Student: The target is a DsrE/DsrF-like family protein from Bacillales: MHIGIMITAAPGSASLFTAERLIRAVLARQWNISLFFMDNGVQAMNRFLPLLTDGQPPSSENRLQCIVCAHNCEERGIQISSEIKAGSQADWARIVNEAERVMVFG

The starting nanobody, numbered sequentially along its chain, is: QVQLVESGGGSVQAGGSLRLSCAASGSTSRILNYGWFRQAPGKEREGVAALYTVDGSAYYADSVKGRFTVSLDNAKNTVYLQMNSLKPEDTALYYCAAYVRLGVTGGVSEYTKYWGQGTQVTVSA

Folding the sequences together gives this model.
Amino acid sequence: MHIGIMITAAPGSASLFTAERLIRAVLARQWNISLFFMDNGVQAMNRFLPLLTDGQPPSSENRLQCIVCAHNCEERGIQISSEIKAGSQADWARIVNEAERVMVFG
Amino acid sequence: QVQLVESGGGSVQAGGSLRLSCAASGSTSRILNYGWFRQAPGKEREGVAALYTVDGSAYYADSVKGRFTVSLDNAKNTVYLQMNSLKPEDTALYYCAAYVRLGVTGGVSEYTKYWGQGTQVTVSA
Repeated sequence: MHIGIMITAAPGSASLFTAERLIRAVLARQWNISLFFMDNGVQAMNRFLPLLTDGQPPSSENRLQCIVCAHNCEERGIQISSEIKAGSQADWARIVNEAERVMVFG
Repeated sequence: QVQLVESGGGSVQAGGSLRLSCAASGSTSRILNYGWFRQAPGKEREGVAALYTVDGSAYYADSVKGRFTVSLDNAKNTVYLQMNSLKPEDTALYYCAAYVRLGVTGGVSEYTKYWGQGTQVTVSA
């Protein structure tokens, strides 16, 4: 099972809390997750760093992969954490093609 | 809730061009992404192109980059795949797919994939 998740919700939103709990439950099932941050959601990427355990680079197998829109980070002066891949909405388009379920947390 | 109908397939000689169409009907305002997939005999279905409807961002598989272009006509709810410089390796059944919003609860939107029936493309040497 591969689930694609987009985060556009800013820090402090109820939907961001729901996303974190869902991601933990999905990882407990050993399903694959591709997590994409864009718009104001780029401000929330660091909240998810503990889920990436020990700064391990993104991997597709039974693990969480995180990608952030680099342009949205640049617009906001936000540094991209080394654990998170710098990408674009083209990466999101790919994720949606690959995923069996897609959710957007706004 | 969404129906997808592909057309424009056919036979062409290597080096030729074809334009596939995928007409969407039903709850088309709920479509997040369109995707083009293909399946050659004896192979698994593979994604060849995708389009994010919000800003038109496109993804292409490495095997088709520079030759294929995906586009969307919002007025007609029709996504296109322009295929240029076709090769025999492009011979496949081509499918359109759309990710359609099922519902929204508490700021969370869920999407599921709908498939068309496919259109055959055959490229002869």

All structures and outcomes here are computed rather than measured, and real binding may differ.

In the first trial, what do N33M, Y59E, G106V and K113L do to binding?

Tutor: They are predicted to impair it greatly, leaving no reliable pose. Binder N33 lay against target V96, and binder Y59 against target A93 and R94. Glutamate may cover that helix surface poorly, but four simultaneous mutations obscure the cause. The start remains the working design.

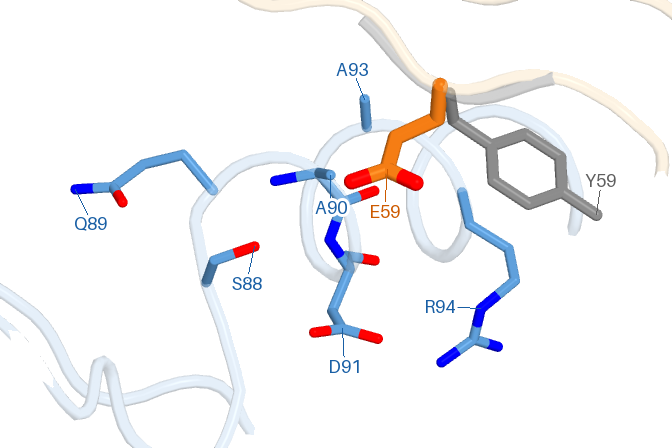
Y59E overlaid on the starting pose near target A93 and R94, with the old side chain gray, the new one orange and target residues blue. The close-ups each come from a single predicted structure, whose polar contacts are dashed; the discussion ignores those that don't recur across predictions.

Student: Are Y99V and L102I, in CDR3, likely to make the binder stickier?

Tutor: Yes, likely stickier, so both enter the working design. Valine keeps the tyrosine's packing against target V96 and V102 but gives up its hydrogen bonds to the target backbone. A compact hydrophobic side chain may suffice there. Position 102 makes no steady contact either way, and some contacts elsewhere disappear, so the gain has no clear explanation.

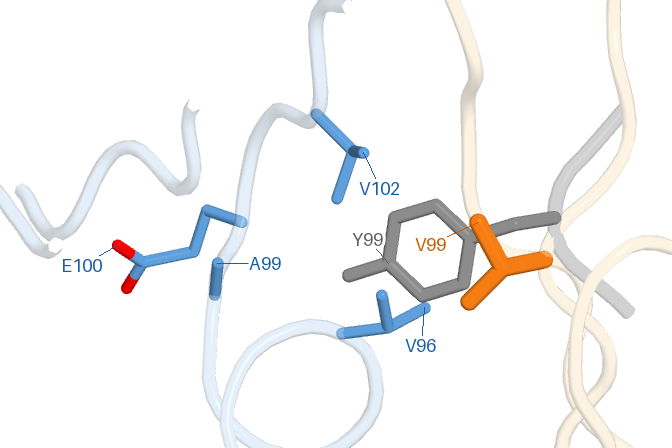
Y99V beside target V96, A99 and V102.

Student: Is the variant with N33L, Y52R, T53N and S109A predicted to be the better binder?

Tutor: No, predicted far worse, with no dependable placement. Leucine cannot reproduce binder N33's side-chain hydrogen bonding to the backbone of target A93. Arginine also brings charge where binder Y52 covered target Q89, W92 and A93, a plausibly poor fit.

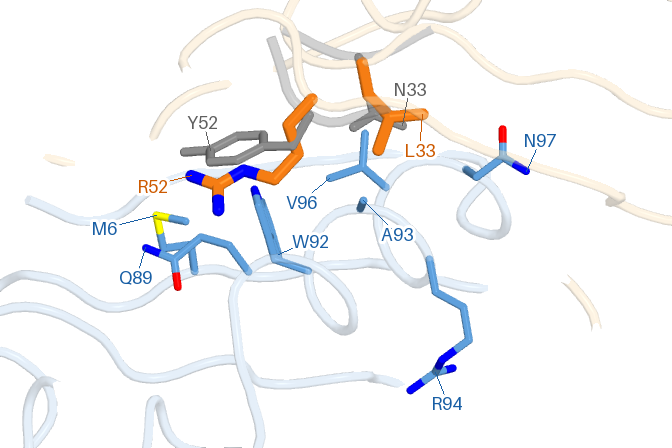
Y52R and N33L overlaid on the earlier pose near target W92, A93 and V96.

Student: Relative to the working design, do S57T, Y59W, G107S and Y111W give a tighter or looser binder?

Tutor: Much looser, by prediction, and the pose is uncertain. Binder G107 and Y111 formed backbone hydrogen bonds with target G106 and V102, like neighboring strands in a sheet. Larger side chains might disturb that pairing, though the CDR2 mutations could also matter.

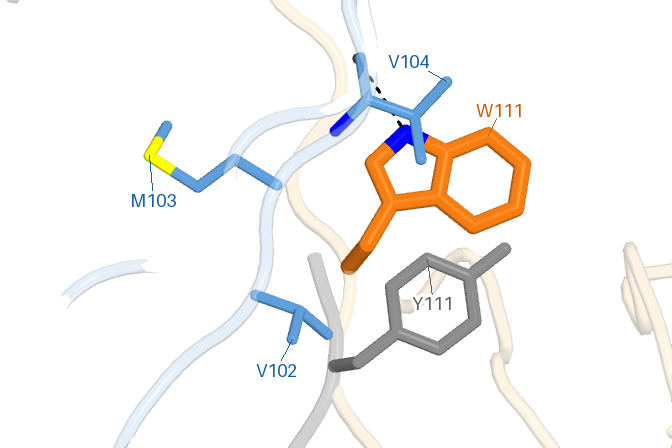
Y111W beside target V102, M103 and V104.

Student: Does pairing Y52I with Y111W make it bind more tightly or more loosely?

Tutor: Far more loosely in the model, which finds no convincing complex. Binder Y52 rested on the target's helix, and Y111 on its strand residues V102 and V104. Both replacements are hydrophobic, suggesting that shape matters too.

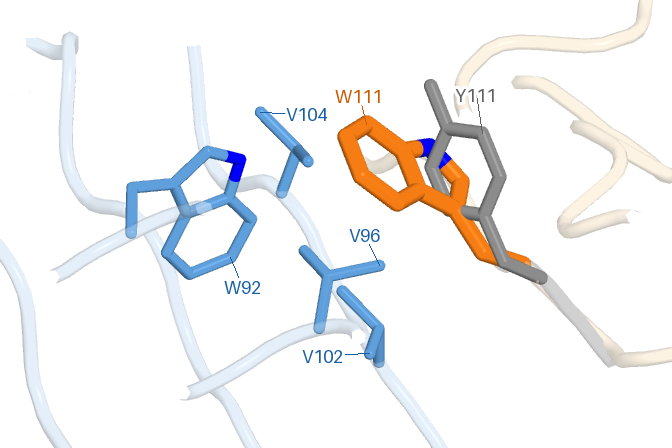
Y111W near target W92, V96, V102 and V104.

Student: What do Y34F, Y59M, G107S and S109G do to binding?

Tutor: They are expected to weaken it severely, with no settled pose. Binder Y34 had no steady target contact, while Y59 touched target R94. Binder G107 and S109 paired with the target's backbone, and moving the flexible glycine might unsettle that stretch.

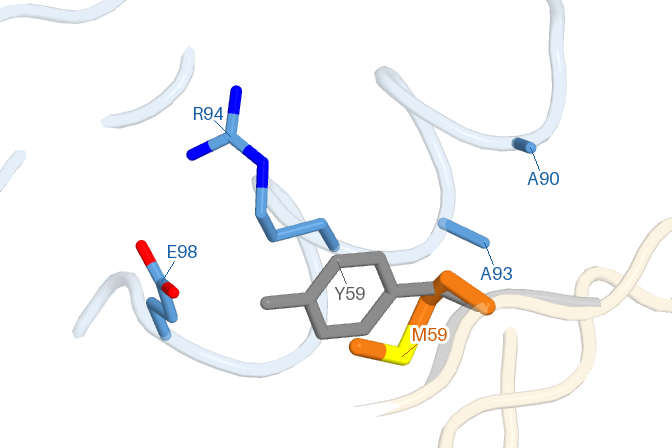
Y59M overlaid on the earlier pose near target A93 and R94.

Student: Are Y59F and V108Y likely to make it stickier?

Tutor: No, likely much less sticky. F59 still touches target R94, and Y108 reaches beyond target F105 to T18 and M103. However, binder G107 loses its backbone bond to target G106. The bulky ring may gain packing at the expense of strand pairing.

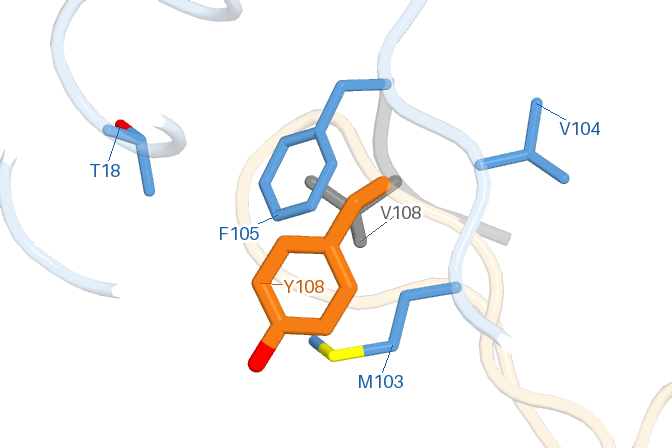
V108Y beside target T18, M103 and F105.

Student: Is the variant with S57N, Y59V, G106P and G107A predicted to be better?

Tutor: No, predicted far worse, without a trustworthy pose. Binder G106 grazed target S15, and binder G107 bonded to the target's last residue. Proline and alanine restrict backbone shapes that these glycines may need. The CDR2 mutations also alter residues that touched target Q89 and R94.

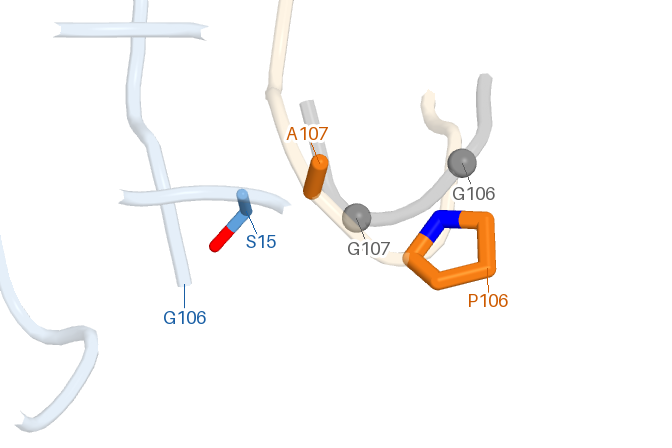
G107A and G106P overlaid on the earlier pose near target S15 and G106.

Student: Do Y52L, Y59E, G107S and K113Y give a tighter or looser binder?

Tutor: A much looser one, according to the prediction, which cannot place it securely. Binder K113 hydrogen-bonded to the backbone of target N97 and A99. Lysine's positive tip suits the exposed carbonyls at a helix end, and tyrosine may not. The other mutations could contribute as well.

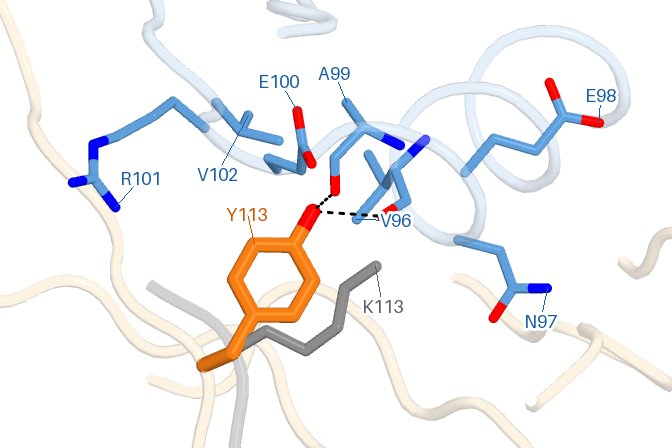
K113Y near target N97, E98 and A99.

Student: With S109F and E110W, does it bind more tightly or more loosely?

Tutor: More loosely, by prediction, though the drop is smaller than the earlier ones. F109 keeps the backbone bond to target V104, and W110 touches target M103 as the glutamate did. Binder V108 now reaches M103 too, but G107's backbone bond goes. Added bulk may again strain the pairing.

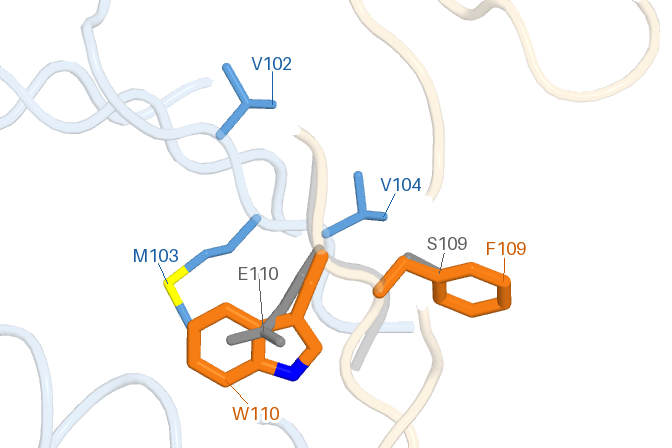
S109F and E110W along target V102, M103 and V104.

Student: What do Y52L, V108I, S109Q and Y111H do to binding?

Tutor: They are predicted to impair it greatly. L52 keeps the helix contacts and I108 adds target M103. But Q109 only rests against target V104, without the backbone bond, and H111 trades packing on V104 for target R101. A poorer grip on the strand could explain the loss.

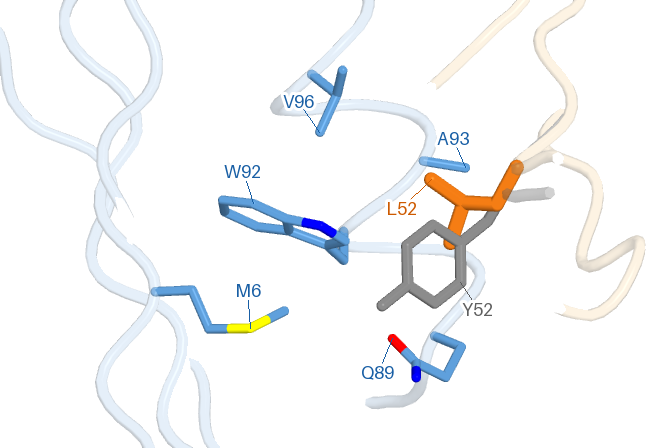
Y52L beside target Q89, W92 and A93.

Student: Are D55N and Y59L, both in CDR2, likely to make it stickier?

Tutor: No, likely far less sticky, with no clear pose. Binder D55 touched target Q89, and Y59 touched target R94. One mutation removes a charge and the other a broad ring, and either might matter at this helix.

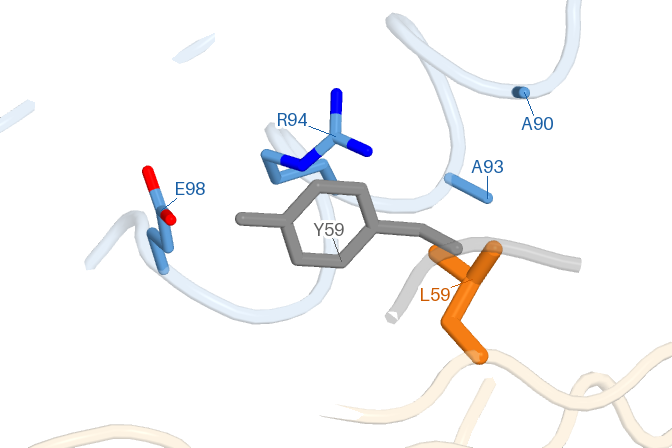
Y59L near target A90, A93 and R94.

Student: Is the Y52N and S57Y variant predicted to be the better binder?

Tutor: No, predicted much worse. Y57 adds target A90 to the serine's contact with Q89, but N52 no longer holds the target steadily. Binder N33 and A50 also let go of target A93. A ring at 57 apparently cannot make up for a small polar residue at 52.

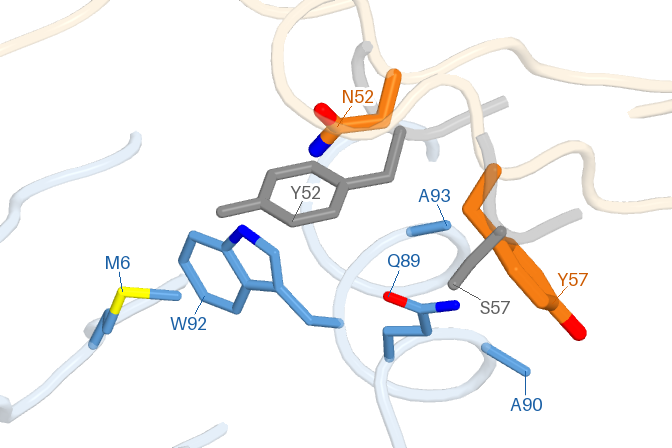
S57Y and Y52N near target Q89, A90, W92 and A93.

Student: Do D55E and Y111F give a tighter or looser binder?

Tutor: Much looser in the model. E55 still touches target Q89, and F111 keeps both the backbone bond to target V102 and the packing on V102 and V104. Binder N33 loses its bond to target A93, but the contacts hardly explain so large a drop.

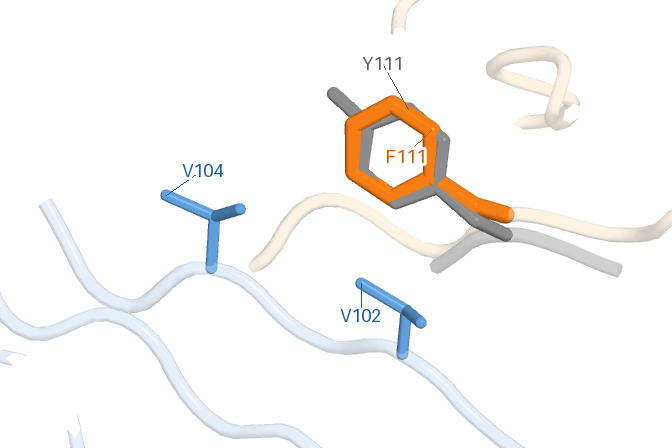
Y111F beside target V102 and V104.

Student: With N33Y, G35A, Y59S and G106R, does it bind more tightly or more loosely?

Tutor: Far more loosely, by prediction, and no pose is credible. Binder N33 sat against target A93 and V96, with G35 just brushing target N97, so larger residues may crowd the helix. Y59S also removes a ring, and G106R adds bulk near target S15.

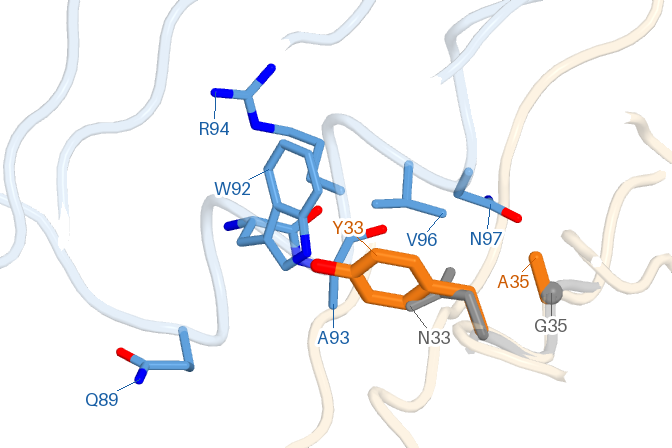
N33Y and G35A overlaid on the earlier pose near target A93, V96 and N97.

Student: What do D55T and Y111I do to binding?

Tutor: They are expected to damage it badly, leaving the placement unresolved. Isoleucine may not cover target V102 and V104 as binder Y111 did, although threonine replacing the aspartate beside target Q89 is another possible cause.

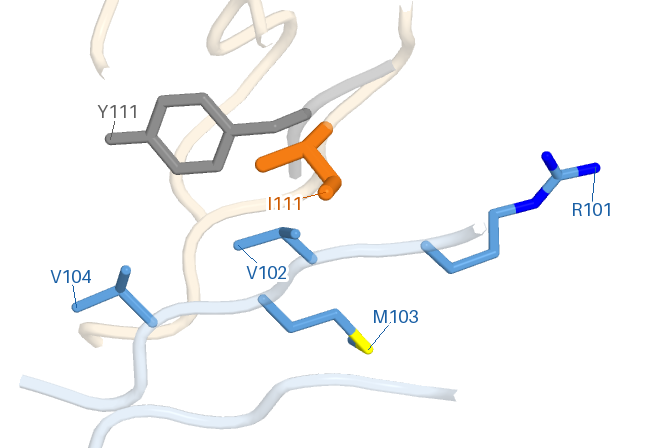
Y111I overlaid on the earlier pose near target V102 and V104.

Student: Are L32Y, N33A, Y52F and S109K likely to make it stickier?

Tutor: Yes, likely stickier, and all four join the working design. Y32 hydrogen-bonds to target W92, whereas leucine lay against target V96. A33 gives up the bond to target A93 and only grazes V96. F52 shifts from target Q89 to V96 while keeping W92 and A93, a nonpolar patch suited to phenylalanine. K109 preserves the backbone bond to target V104.

Elsewhere, binder A49 regains a backbone bond to target N97 and Y59 picks up target Q89 and A90, while binder A50 and S57 lose contacts. The helix may be better seated, but no single mutation can take the credit.

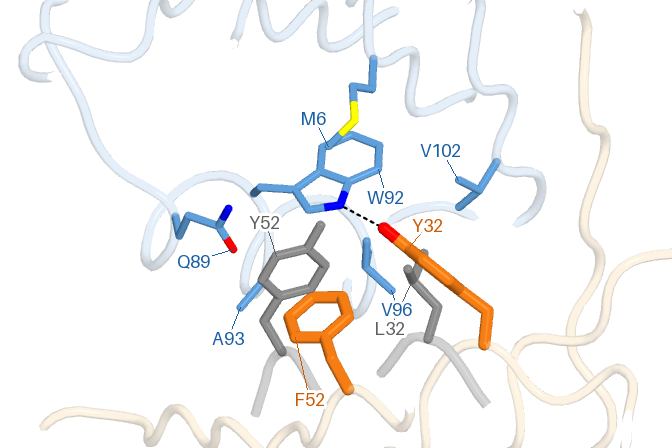
Y52F and L32Y near target W92, A93 and V96.

Student: Is the variant with G35N, F52D, Y59L and Y111L predicted to be better?

Tutor: No, predicted far worse, with no firm pose. It removes the binder's rings at 52 and 59 from the target's helix and the ring at 111 from its strand. Aspartate seems especially ill suited to nonpolar target W92, A93 and V96.

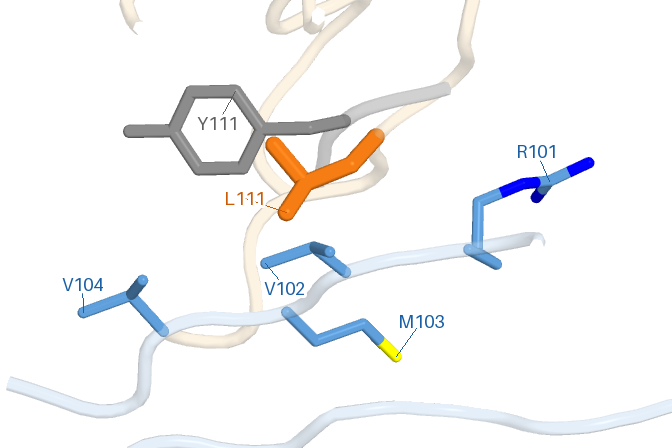
Y111L overlaid on the earlier pose near target V102 and V104.

Student: Do Y32V and K109S give a tighter or looser binder?

Tutor: Much looser by prediction, and the pose becomes doubtful. Valine cannot make binder Y32's side-chain hydrogen bond to target W92. Serine at 109 paired with target V104 in earlier designs, so Y32V is the likelier cause, though it is not tested alone.

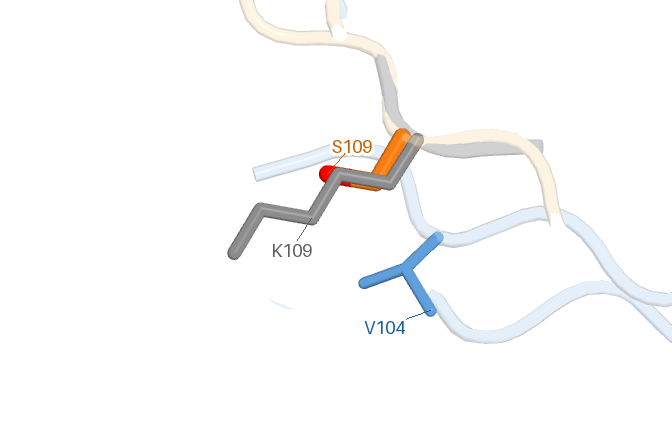
K109S beside target V104.

Student: Which design comes out best overall?

Tutor: The one carrying L32Y, N33A, Y52F, Y99V, L102I and S109K, predicted to bind far better than the start, with a confidently modelled interface: QVQLVESGGGSVQAGGSLRLSCAASGSTSRIYAYGWFRQAPGKEREGVAALFTVDGSAYYADSVKGRFTVSLDNAKNTVYLQMNSLKPEDTALYYCAAVVRIGVTGGVKEYTKYWGQGTQVTVSA

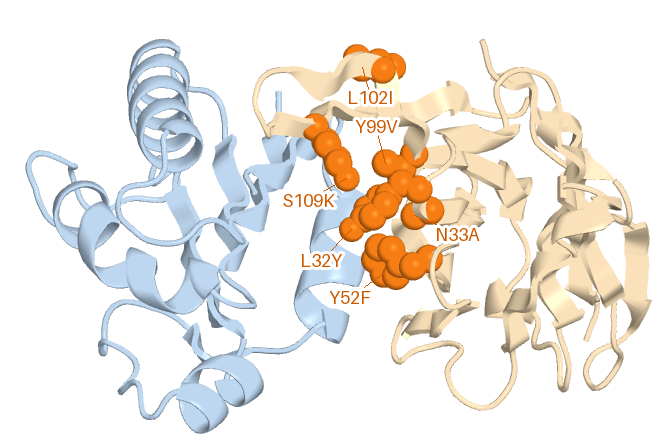
The final complex, with the target pale blue, the binder pale orange and side chains that differ from the start as orange spheres.

Student: What does this target want from a binder?

Tutor: The predictions favor a grip on both a strand and a helix. Along the strand, binder G107, K109 and Y111 pair backbones with target G106, V104 and V102. Glycine is favored at 107 and tyrosine at 111, while 109 accepts serine or lysine. Binder V108 rests on target F105, and E110 forms a salt bridge with target R101.

On the helix, they favor aromatic side chains: binder F52 over target W92, A93 and V96, Y59 over target Q89, A90 and A93, and Y32 hydrogen-bonding to target W92. Binder F37 and A49 hold target N97, K113 bonds to the backbone at the helix end, and a compact valine serves at binder position 99.

They disfavor extra bulk at binder positions 107 to 110, a nonaromatic residue at 52, and replacing Y59 or Y111. Every trial combines mutations, so these preferences are inferences.